Designing a nanobody against a Plus3 domain

The target is the Plus3 domain of RNA polymerase-associated protein C651.09c from Schizosaccharomyces pombe.

Target sequence: SANLYDLNAIRLGRKHVAEYMYHPIFESTVTGCFVRVKIGERDGQGVYRLCQVKGILESRKPYRVDGVLTKVSLECFHGRSKRVFDVNVLSNEPFSDHDFQRWHHQMMEDKLSMPSKNFVQRKLNDLRDMSK

Starting nanobody, numbered sequentially along the chain: QLQLVESGGGLVQAGGSMRLSCAASGTISGYFMGWHRQAPGKQRELVARIGNLQAYYDDSVKGRFTISRDNTKNTVYLQMNSLKVEDTAVYYCAAQDLIGYSKDISDIDYWGQGTQVTVSS

All structures and binding effects described here come from computed predictions rather than measurements.

Mutant 1. I99V shortens a side chain in the binder's CDR3 by one carbon. The starting design cannot be placed reliably on the target, so the contacts of I99 are unknown. With I99V, the predicted association improves, and the replacement is kept. V99 rests against target K54 and F119, a site that seems to suit a compact hydrophobic group.

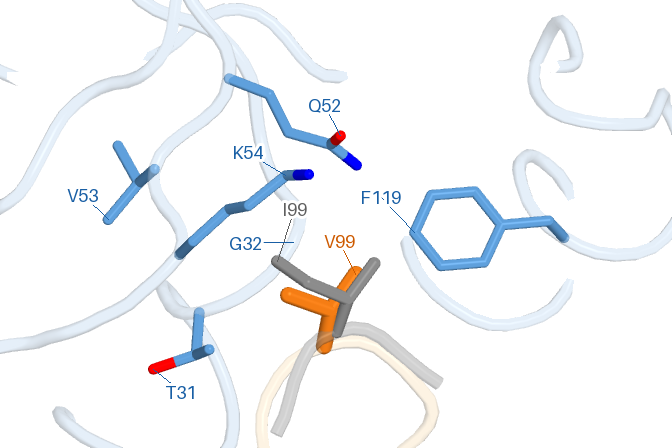
I99V near target T31, K54 and F119, with the old side chain gray, the new one orange and target residues blue. The close-ups each come from a single predicted structure, whose polar contacts are dashed; a bond that most other predictions lack is treated as absent in the text.

Mutant 2. D107L replaces a CDR3 aspartate that only grazes target R122. Against the best design so far, this mutant roughly ties on predicted affinity and is set aside. L107 lies against R122, and binder R49 gains a hydrogen bond to target S28. These gains may merely offset the lost attraction between opposite charges.

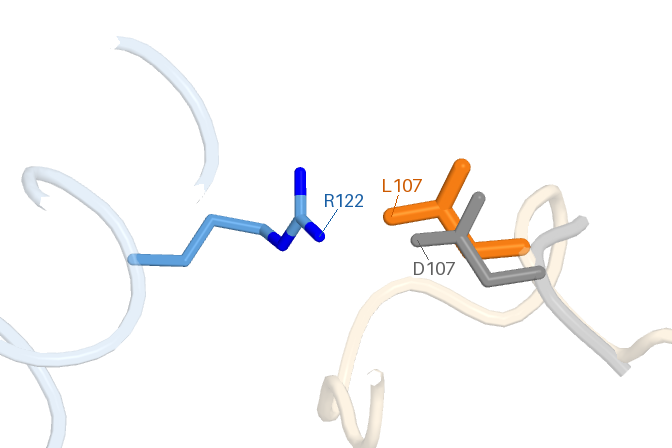
D107L beside target R122.

Mutant 3. G51Y puts an aromatic ring on a CDR2 glycine in slight contact with target E27. The modelled binder falls far short of the best design so far, and G51 stays. No reliable binding arrangement emerges, perhaps because the ring lacks room or the loop needs glycine's flexibility.

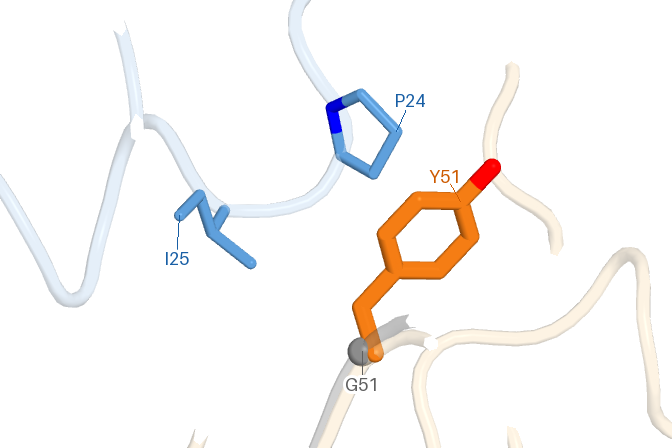
G51Y near target P24 and I25, with the old binder laid onto the new pose.

Mutant 4. F32Y adds a hydroxyl to a CDR1 ring that lies against target E27 and S28. Given this replacement, the binder is predicted to bind worse, so F32 stays. Y32 keeps only S28. Binder Q54 loses its packing on target E27 and its hydrogen bond to the F26 backbone, while binder V99 trades target K54 for T31. Accommodating the hydroxyl apparently shifts the neighbouring loops.

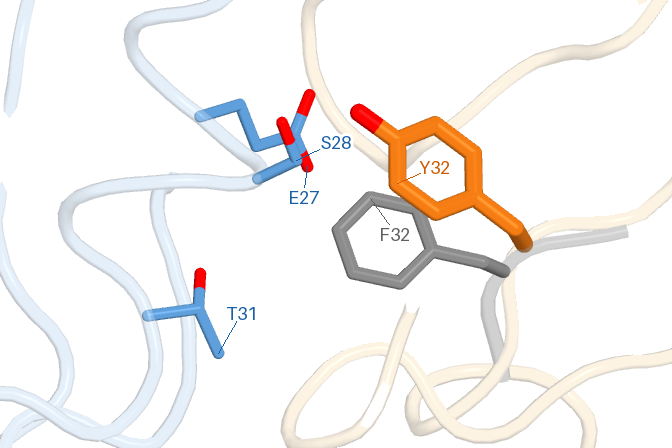
F32Y with target E27, S28 and T31.

Mutant 5. R49N removes a CDR2 charge that just brushes target S28. The prediction is essentially no change in binding, and R49 is retained. N49 makes no lasting target contact; binder N52 gains packing on target L57, and binder K103 loses its salt bridge to target D129. The arginine probably contributes little.

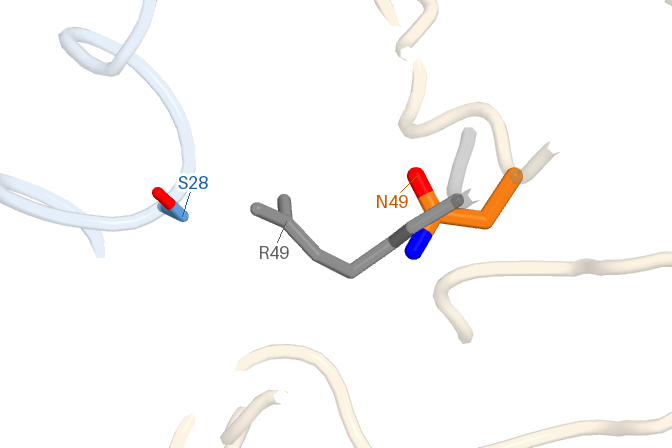
R49N beside target S28.

Mutant 6. L53H alters a CDR2 leucine whose side chain meets target I56 and whose backbone hydrogen-bonds to target E27. With L53H in place, predicted binding falls, and the mutant is dropped. Its placement is uncertain, but a polar ring is plausibly a poorer partner than leucine for the hydrophobic I56.

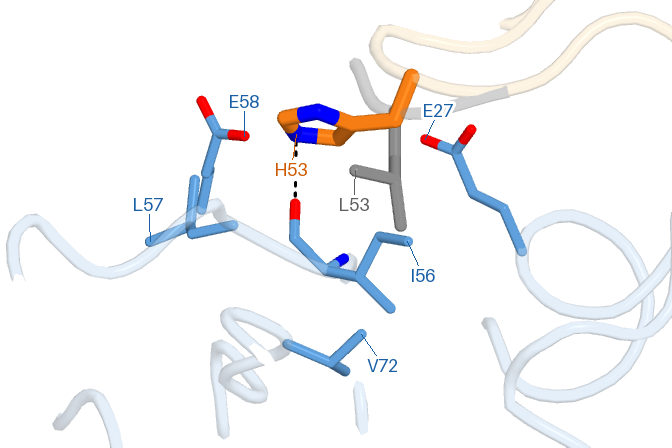
L53H among target E27, I56, E58 and V72.

Mutant 7. Q54H changes a CDR2 glutamine that hydrogen-bonds to the backbone of target H23, F26 and E27. Q54 also packs against E27 and bonds to it through its own backbone. With Q54H, the modelled association deteriorates, so Q54 stays. The complex is no longer well defined; a rigid ring probably cannot reproduce the amide's reach and bonding geometry.

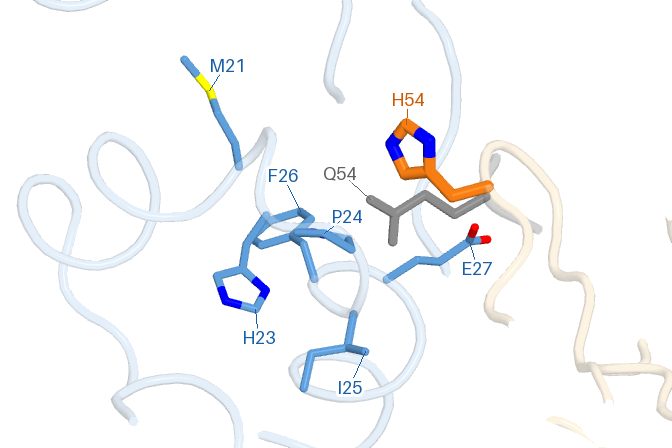
Q54H with target H23, F26 and E27.

Mutant 8. Q54K exchanges the same glutamine, with its bonds to the target backbone, for lysine. This mutant loses heavily on predicted affinity to the best design so far and is discarded. It too lacks a dependable pose. An amide both donates and accepts hydrogen bonds, whereas lysine's charged tip only donates and is costly to bury, which may explain the loss.

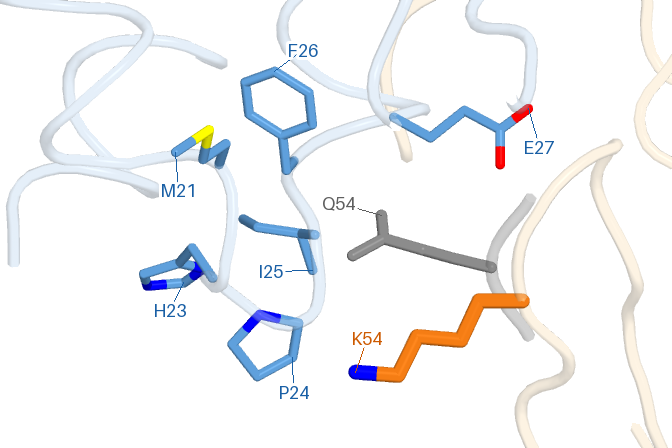
Q54K with target H23, F26 and E27.

Mutant 9. G100Y adds a ring at a CDR3 glycine that scarcely reaches target R122. The binder is predicted to outperform the best design so far, and G100Y joins I99V. Y100 packs against target F119, while the salt bridge from binder K103 to target D129 disappears. The aromatic contact seems to outweigh that loss.

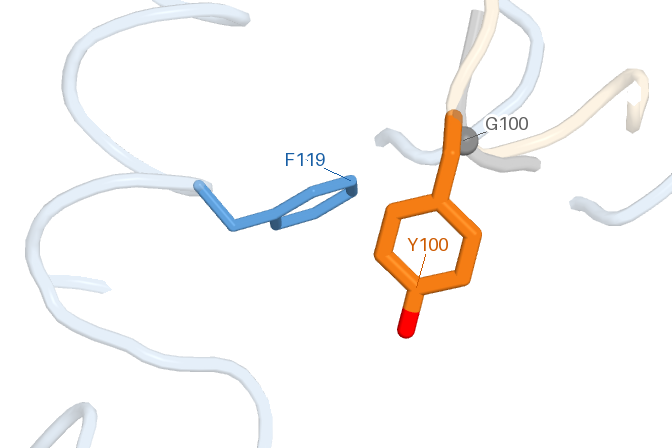
G100Y beside target F119.

Mutant 10. V99I restores the original isoleucine where valine contacts target K54 and F119. Given V99I, the binder is expected to bind worse, so valine stays. I99 touches the same residues, and binder K103 even regains its bridge to target D129. The contacts do not explain the result, though the extra carbon may fit awkwardly.

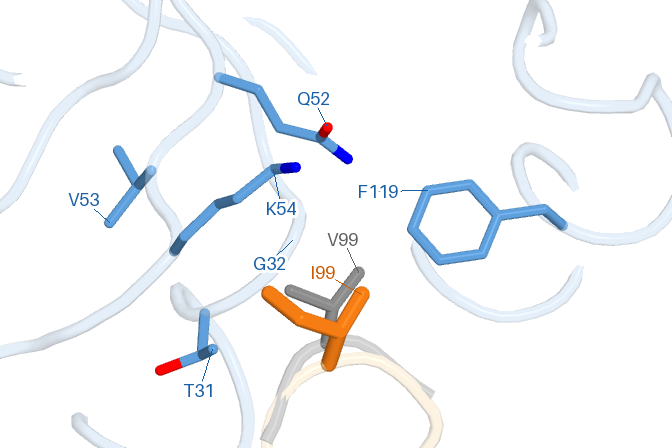
V99I near target T31, K54 and F119.

Mutant 11. V99G removes the side chain that rests on target K54 and F119. The prediction is a much worse binder, which is not carried forward. No trustworthy pose is found. Glycine presumably leaves a gap and loosens CDR3; with isoleucine also behind valine, this site appears selective for size.

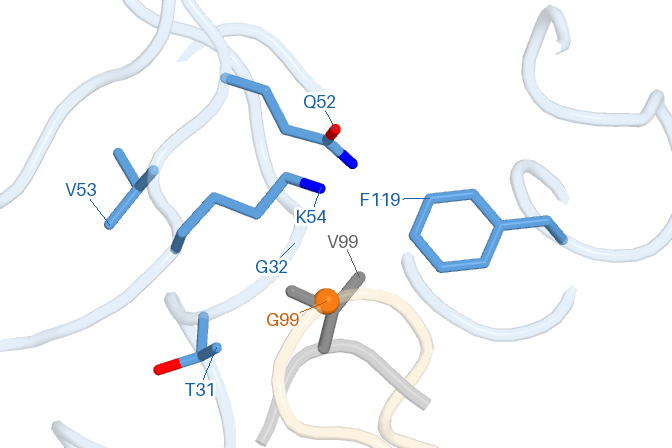
V99G near target T31, K54 and F119.

Mutant 12. G51Y is now made in the design carrying Y100, where G51 still lightly touches target E27. With tyrosine in place, computed binding falls sharply, and glycine is retained. Again the binder cannot be placed with confidence, suggesting a problem in CDR2 that added CDR3 packing cannot overcome.

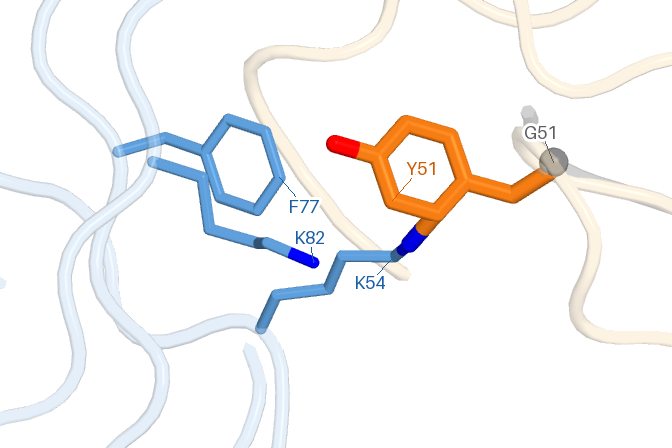
G51Y near target K54, F77 and K82, with the old binder laid onto the new pose.

Mutant 13. L98S replaces a CDR3 leucine that only skims target T31, K54 and G55. With L98S, the predicted association improves, and the replacement is kept alongside I99V and G100Y. S98 hydrogen-bonds to the backbone of target K54. A small hydroxyl likely suits this polar main chain better than a loosely fitting hydrocarbon.

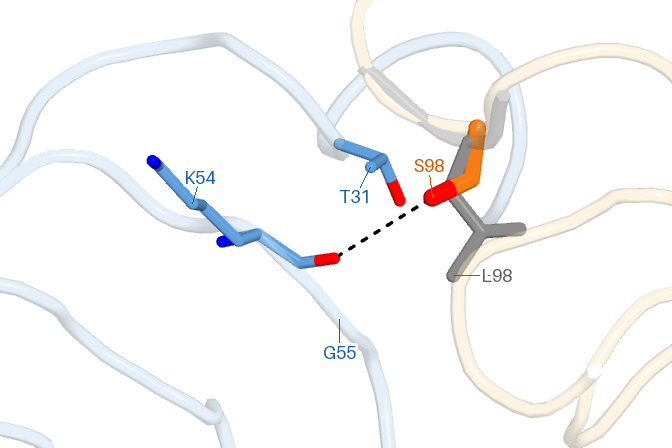
L98S with target T31, K54 and G55.

Mutant 14. F32H puts a smaller, polar ring where phenylalanine lies against target E27 and S28. The mutant about ties with the best design so far on modelled affinity, so F32 stays. H32 makes only glancing contact with both residues. Target R122 gains a hydrogen bond from the backbone of binder Y101 but loses a salt bridge with binder D107. These changes may roughly cancel.

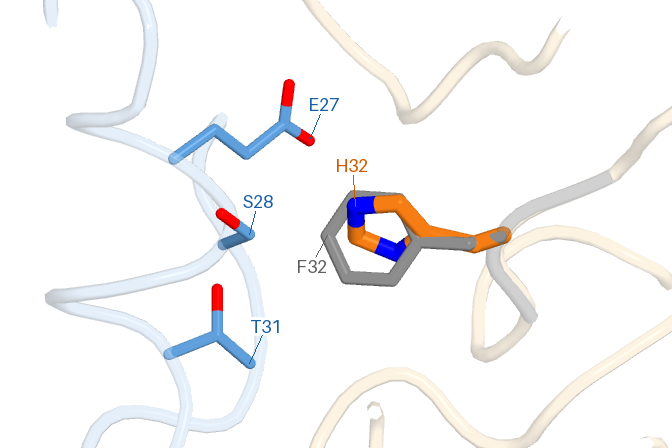
F32H with target E27, S28 and T31.

Mutant 15. L53H is made in the design carrying S98, V99 and Y100, where L53 still meets target I56 and bonds through its backbone to target E27. The binder is predicted to underperform the best design so far, and leucine stays. H53 keeps both contacts, adds packing on target E27 and E58, and hydrogen-bonds to E58; binder K103 again bridges to target D129. The contacts alone do not explain the loss, but burying a polar ring beside I56 may cost more than they return.

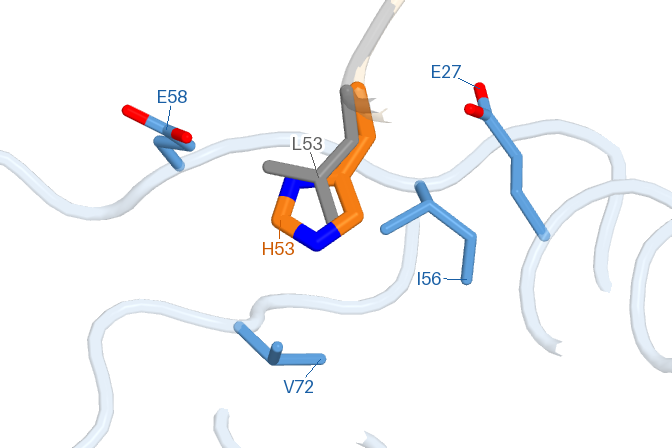
L53H among target E27, I56, E58 and V72.

The best design overall is L98S+I99V+G100Y. It is predicted to bind far better than the start, with moderate confidence in the modelled interface.

Final sequence: QLQLVESGGGLVQAGGSMRLSCAASGTISGYFMGWHRQAPGKQRELVARIGNLQAYYDDSVKGRFTISRDNTKNTVYLQMNSLKVEDTAVYYCAAQDSVYYSKDISDIDYWGQGTQVTVSS

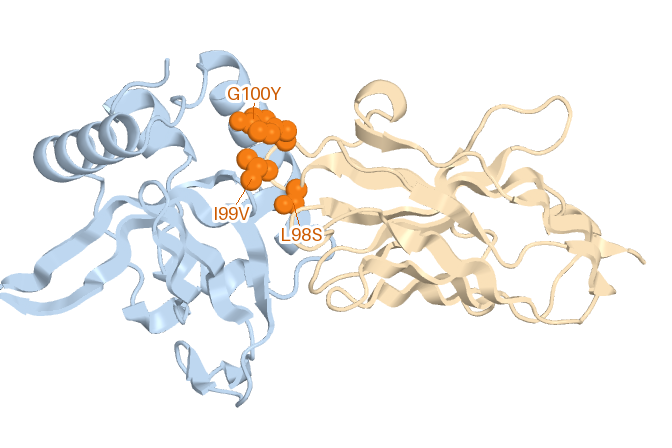
The whole final complex, with the target pale blue, the binder pale orange and the side chains of L98S+I99V+G100Y as orange spheres.

The predictions favor a binder that engages two patches. Around target E27, binder N52, L53 and Q54 make backbone hydrogen bonds. The preferred side chains are an amide at 54 to pair with the target backbone and a hydrophobic leucine at 53 against target I56, with glycine at 51. Binder F32 and Y101 cover target S28, and position 32 tolerates histidine.

Around target K54 and F119, the predictions favor a small hydroxyl at binder position 98, a compact valine at 99 and an aromatic ring at 100. Binder D107 pairs with target R122, although it and binder R49 each tolerate a replacement in an earlier design. The choices to avoid in the binder are tyrosine at 32 or 51, histidine at 53, histidine or lysine at 54, and glycine or isoleucine at 99.